# Designing a minibinder for the aspartate carbamoyltransferase regulatory subunit

The target is the regulatory subunit of aspartate carbamoyltransferase, an enzyme of pyrimidine synthesis, from Porphyromonas sp.

Target sequence: MPKVEKGALQVPAICNGSVIDHIPVEKVMQVVQLLGIDKLNYPLTIGQNFKSEKLGRKGLIKVESKHFTQDEVNKLALIAPHIVINVIKDYEVVQKIQAVLPDEIVGIVQCSNPKCISNNEPMASSFNVLDRDNGVLQCKYCNRKIERKEVIIPFHE

Starting binder, 64 residues: RKIKVIKMKGYDVEVYRYTDDEDGEDYIKIIITKKGGSKPVMTIIINVDDDDDSIDIKDFGLNQ

Co-folded model of the target and the binder:
């Protein structure tokens, strides 16, 4: 049976929903915003600064009655490389989904080049993923390369 | 356990501090419920040091 990290035991069990685990402690609220769960349409539990064998310290998020598509999960790979979503049904983990950067990222990341056409015209940004493991992206329009730590995901209404 | 109740527009906020018996670690638990509701809309659980009492709920997007 998979070993459950001690931090996961400090958060109440949920019957159905999703557990987002292995979040770097400084990125927890970015995950909440990126998945739109800050709207509180689903009961939300946040664990912060829990001990983690993999990260030293971690955050986690439990969302009741909400399951995410693979596309939604993959956006989390923009934030951090090792985030895992556990799908819970009947109080059991029935699936573990690894966030994986897709080959192309459209309309999510703002290009760091202020002269890029995507920053100056009403169009969606577009990036190719050059290095999935290290999070290296290249803008399709101006060829600017950025790394995961430089990624800006703009807030919008 | 130390209990603090904070009234925000539309929400009741309860704050607890406790030591977990199984791991011996200290935690702050923040429970946010809509007024008139019985089930929390948000719960925040934070592992803290023995002398760390400061938590800013604005860090979790609940600034009213």

The site centers on the target strand running from Leu44 to Lys51, which pairs with the binder's fourth strand. All structures and binding effects here are computed estimates rather than measurements.

Each mutant is compared with the parent sequence, the best design so far. Residues belong to the binder unless marked as the target's.

## Mutant 1

Problem: With Tyr11Gln, Asp23Glu, Val41Ile and Thr43Val, how would the binder fare against the parent sequence?

Solution: Likely on par, so the edits are dropped. Strand positions 41 and 43 keep their backbone hydrogen bonds to target Leu44 and, for 43, target Ile46, suggesting the pairing tolerates similar side chains. Glu23 gains a hydrogen bond to target Lys6, while Met42 loses packing.

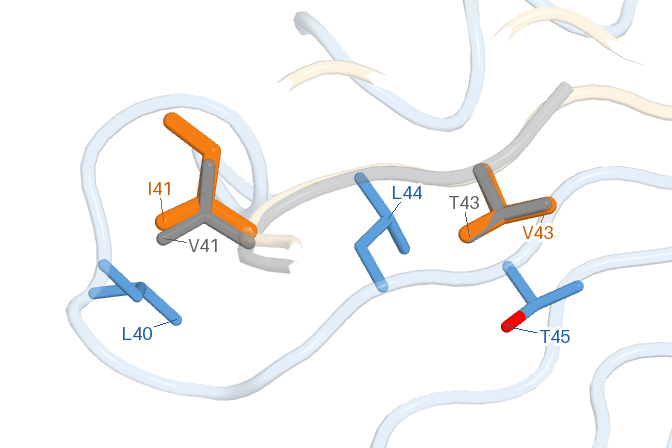
Thr43Val and Val41Ile beside target Leu40, Leu44 and Thr45, with old side chains gray, new ones orange and target residues blue. Each close-up shows one of several predicted models, with close polar atoms joined by dashes; some don't hold up in repeat predictions, and the text doesn't count them.

## Mutant 2

Problem: Are Gly10Lys, Asn47Val, Asp52Asn and Phe60Tyr together enhancing, neutral or detrimental?

Solution: Enhancing, by prediction, and this becomes the parent sequence. Val47 gives up a hydrogen bond to target Arg57 but still packs against target Asn49 and Phe50. Asp49 gains a hydrogen bond to target Asn49, and Tyr60, like phenylalanine, rests on target Met29 and Ile46. Valine's preference for strands may help, but no edit is isolated.

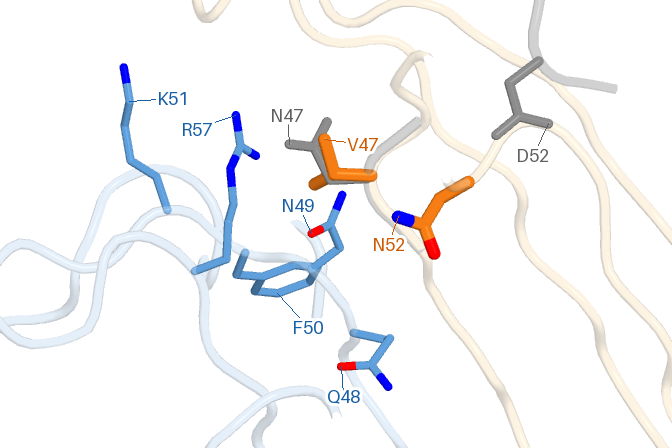
Asn47Val and Asp52Asn near target Asn49, Phe50 and Arg57.

## Mutant 3

Problem: What is the verdict on Lys39Ala, Val47Gln, Asp49Asn and Tyr60Gln?

Solution: Predicted to be detrimental, so the parent sequence stays. Ala39 cannot form the loop's salt bridge to target Glu64, and Gln60 leaves target Met29 and Ile46. Asn49 loses its hydrogen bond to target Asn49. These losses probably outweigh Gln47's new bond to the backbone of target Lys51.

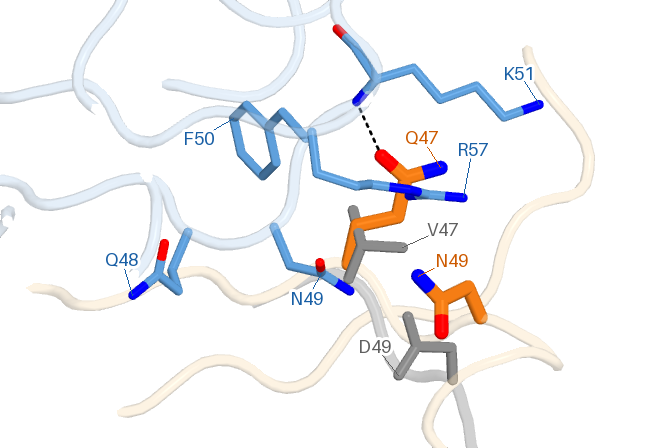
Val47Gln and Asp49Asn near target Asn49, Lys51 and Arg57.

## Mutant 4

Problem: How do Lys39Leu, Ile44Leu, Ile45Gln and Asp59Leu affect binding strength?

Solution: Predicted strength falls sharply, and the edits are discarded. The mutant has no reliable placement, so only the old contacts offer clues. Ile45 sits mid-strand against target Gln10, Val11 and Phe50, a largely nonpolar patch that may suit glutamine poorly. Leu39 also removes the charge facing target Glu64.

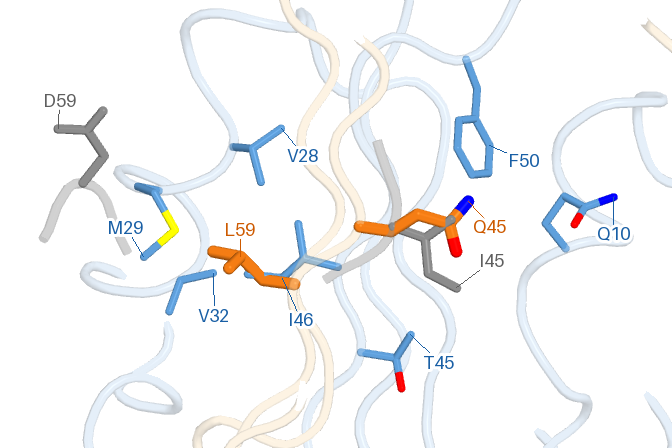
Ile45Gln and Asp59Leu, overlaid on the parent sequence's pose, near target Val11, Met29 and Phe50.

## Mutant 5

Problem: Were the binder to carry Ile28Leu and Ile30Val, how would it compare?

Solution: Likely better, and both edits carry forward. These third-strand positions make no steady target contact before or after. Asn52 settles against target Asn49, while Met42 and Ile46 lose some packing. The contacts do not explain the gain, which might arise within the binder's fold.

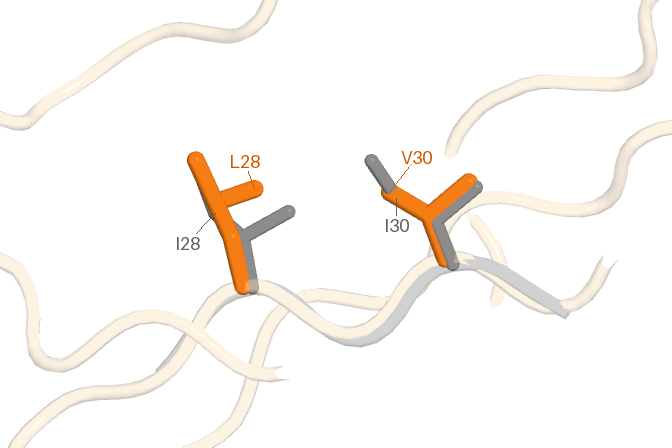
Ile28Leu and Ile30Val, with no target residue close enough to draw.

## Mutant 6

Problem: How would you classify Lys34Arg, Ser38Thr, Ile57Leu and Leu62Phe?

Solution: Enhancing in the prediction, giving a new parent sequence. Unlike lysine, Arg34 on the third strand donates a hydrogen bond to the backbone of target Leu40. In a loop, Phe62 packs against that same residue, which Leu62 only grazed. Thr38 and Leu57 make no steady contact. Gripping target Leu40 from two positions plausibly helps.

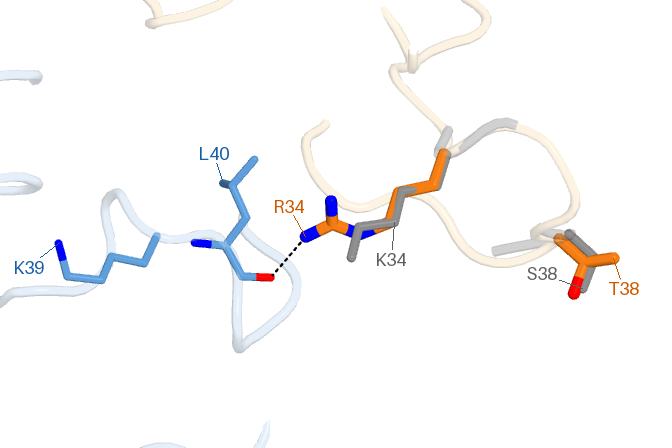
Lys34Arg and Ser38Thr near target Lys39 and Leu40.

## Mutant 7

Problem: What verdict do Asp26Asn, Lys29Arg, Val47Asn and Asn52Asp receive?

Solution: Predicted neutral, leaving the parent sequence unchanged. Asn47 regains its hydrogen bond to target Arg57 but leaves target Phe50, and Asp52 withdraws from target Asn49. Positions 26 and 29 stay off the interface. Two of mutant 2's edits are reversed here without apparent cost, so neither seems essential.

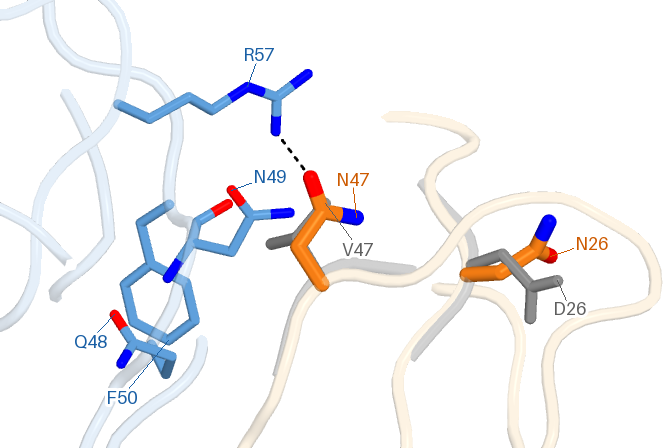
Val47Asn and Asp26Asn, shown with target Asn49, Phe50 and Arg57.

## Mutant 8

Problem: What impact do Tyr27Gln, Met42Ile, Ile45Thr and Ile46Thr have on binding?

Solution: Modelled binding weakens, and nothing is kept. Smaller, polar Thr45 retains the strand pairing and target Phe50 but loses target Gln10 and Val11. Third-strand Gln27 also leaves target Gln10, as does Asp20. Ile42 packs much as methionine did, and Thr46 trades packing for a hydrogen bond at target Gln48. Reduced coverage around target Gln10 is a plausible cause.

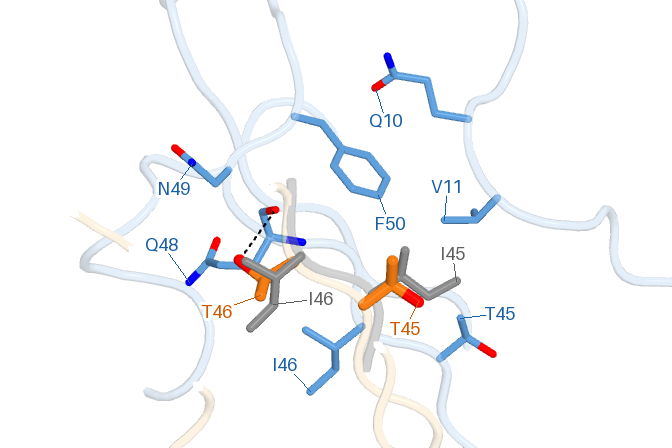
Ile45Thr and Ile46Thr near target Gln10, Val11, Gln48 and Phe50.

## Mutant 9

Problem: How would a binder with Lys39Arg, Ile46Thr, Asp59Ala and Tyr60Asn fare?

Solution: Likely far worse, so the parent sequence stands. Arg39 keeps the positive charge yet loses the salt bridge to target Glu64, suggesting that geometry matters too. Small, polar Asn60 gives up the ring's packing on target Met29 and Ile46. Thr46 still lies against target Gln48.

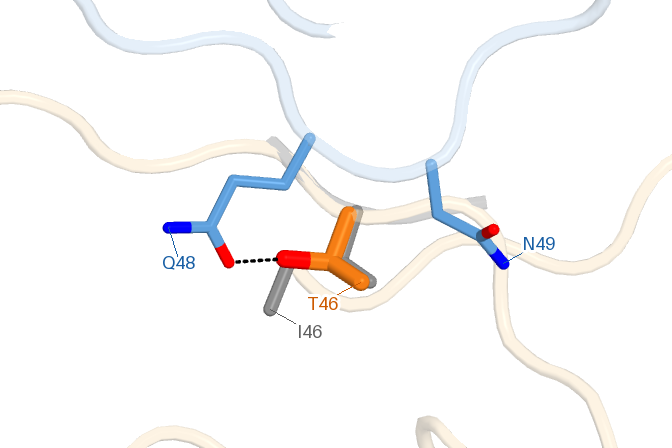
Ile46Thr beside target Gln48 and Asn49.

## Mutant 10

Problem: Is the combination of Tyr11Arg, Met42Leu, Asp59Glu and Tyr60Arg enhancing, neutral or detrimental?

Solution: Strongly detrimental in the model, and it is set aside. The binder shifts position. Leu42 keeps target Leu44 but loses target Ile46, and Arg60 holds neither that residue nor target Met29. Positions 11 and 59 lose their faint contacts. A charged side chain probably suits the hydrophobic patch facing position 60 poorly.

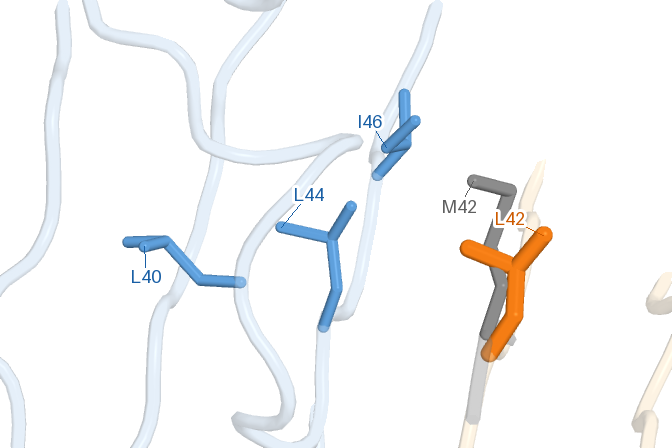
Met42Leu near target Leu40, Leu44 and Ile46.

## Mutant 11

Problem: What is the verdict on Tyr27Gly, Met42His, Asn52Glu and Tyr60Phe?

Solution: Highly detrimental, as predicted, so none carries forward. Gly27 has no side chain to lay against target Gln10, and Asp20's hydrogen bond there disappears. Glu52 and Asp49 both let go of target Asn49. Phe60 preserves the ring's packing and His42 even adds contacts, so the losses at target Gln10 and Asn49 are likelier causes.

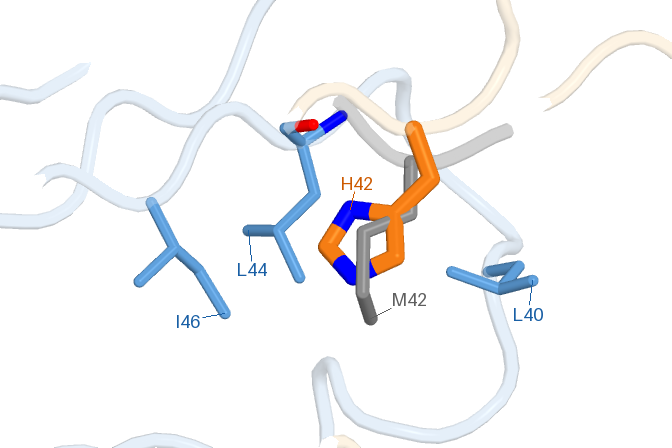
Met42His near target Leu40, Leu44 and Ile46.

## Mutant 12

Problem: What happens to binding strength with Tyr18Phe, Glu25Lys, Tyr27Pro and Ile45Val?

Solution: It is expected to decrease, and the parent sequence remains. Phe18, Pro27 and the shorter Val45 all lose target Gln10. Lys25 reverses a charge, breaking the salt bridge to target Lys51. Proline may also disturb the third strand, so the blame cannot be assigned to one edit.

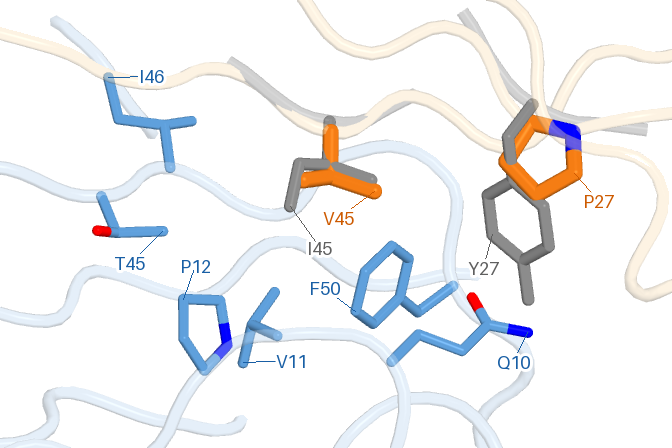
Ile45Val and Tyr27Pro near target Gln10, Val11 and Phe50.

## Mutant 13

Problem: Were the binder to carry Tyr27Ala, Ile46Phe, Asn52Ser and Tyr60Phe, how would it do?

Solution: Likely much worse, and the edits are dropped. Phe46 and Phe60 keep their predecessors' contacts, but Ala27 leaves target Gln10 and Ser52 leaves target Asn49. Hydrogen bonds from Asp20 and Asp49 vanish too. This echoes mutant 11, although both also lack Tyr60's hydroxyl, whose role remains unresolved.

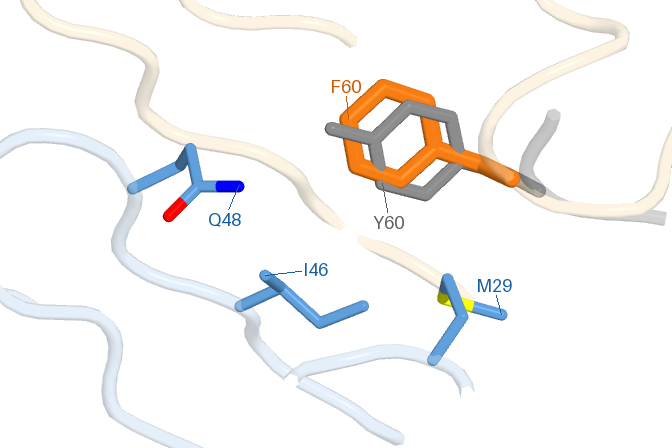
Tyr60Phe beside target Met29, Ile46 and Gln48.

## Mutant 14

Problem: How would you classify the affinity effect of Asp49Glu and Asp59Lys?

Solution: Neutral, by prediction, so neither is adopted. The longer Glu49 keeps the hydrogen bond to target Asn49 and adds a salt bridge to target Arg57, while Asn52 loses its packing. Lys59 only brushes the target. A loop salt bridge may gain little because it competes with water.

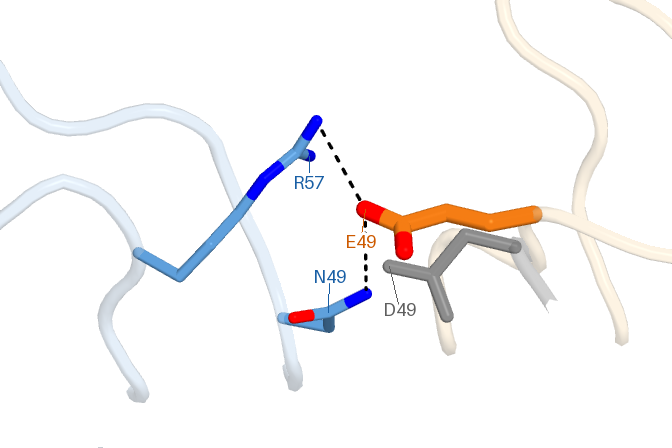
Asp49Glu near target Asn49 and Arg57.

## Mutant 15

Problem: What verdict do Tyr18Phe and Asp59Lys receive?

Solution: Predicted neutral, and the parent sequence is retained. Phe18, on the second strand, replaces a hydrogen bond to target Gln10 with packing. Lys59, like aspartate, merely skims target Met29. Tyr18's hydroxyl thus seems dispensable, pointing toward the other edits in mutant 12.

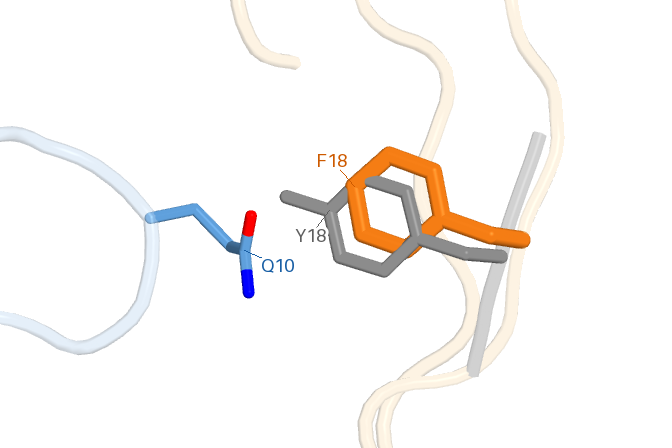
Tyr18Phe beside target Gln10.

## Mutant 16

Problem: What impact do Val41Asn and Ile45His have on binding strength?

Solution: Computed strength decreases, so neither is kept. The backbone pairing survives, but Asn41 stops packing against target Leu40 and His45 loses target Gln10. Nearby Lys39 loses target Pro43 and Glu64. Both strand positions appear to prefer branched hydrophobic side chains, though the edits are not separated.

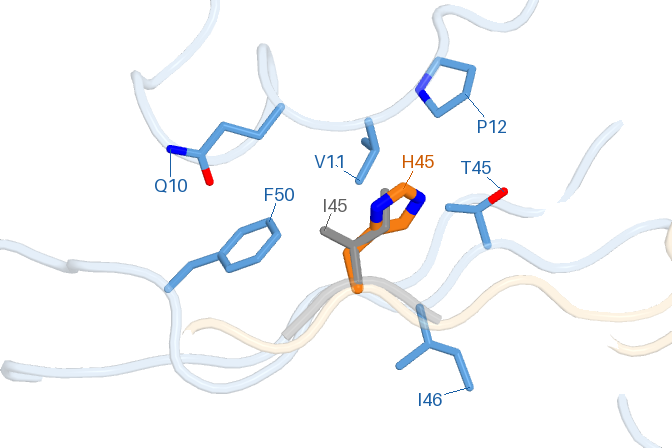
Ile45His near target Gln10, Val11 and Phe50.

## The best design

Mutant 6 is the best overall, combining the edits of mutants 2, 5 and 6. It is predicted to bind far better than the starting design, with a confidently modelled interface.

Final sequence: RKIKVIKMKKYDVEVYRYTDDEDGEDYLKVIITRKGGTKPVMTIIIVVDDDNDSIDLKDYGFNQ

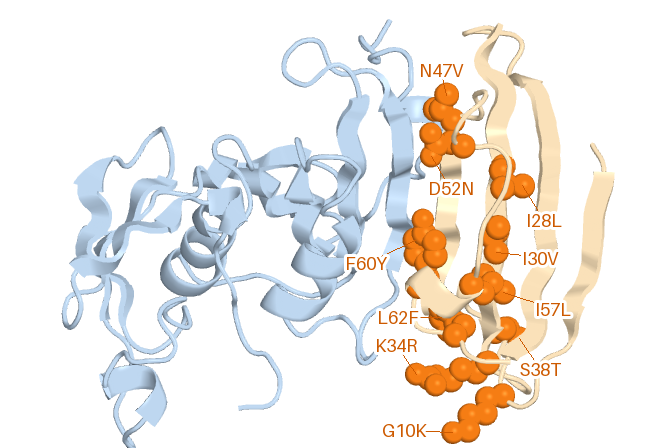
The final complex, with the target pale blue, the binder pale orange and side chains that differ from the start as orange spheres.

## What this target wants

The predictions favor a strand that pairs through positions 41, 43, 45 and 47 with target Leu44, Ile46 and Gln48. Along it, they favor valine or isoleucine at 41, methionine at 42, and isoleucine at 45 and 46. Ile45 covers target Gln10, Val11 and Phe50, and every mutant replacing it fares worse.

Around the strand, they favor Tyr27 against target Gln10, Lys39 paired with target Glu64, and an aromatic ring at 60, tyrosine in the best design, over target Met29 and Ile46. Arg34 and Phe62 add a hold on target Leu40. Positions 18, 43, 47, 49 and 59 tolerate some variation.

Since the edits come in groups, these preferences are inferences. The predictions argue against shrinking Ile45 or making it polar, removing the ring at 27 or 60, and replacing Lys39, even with arginine.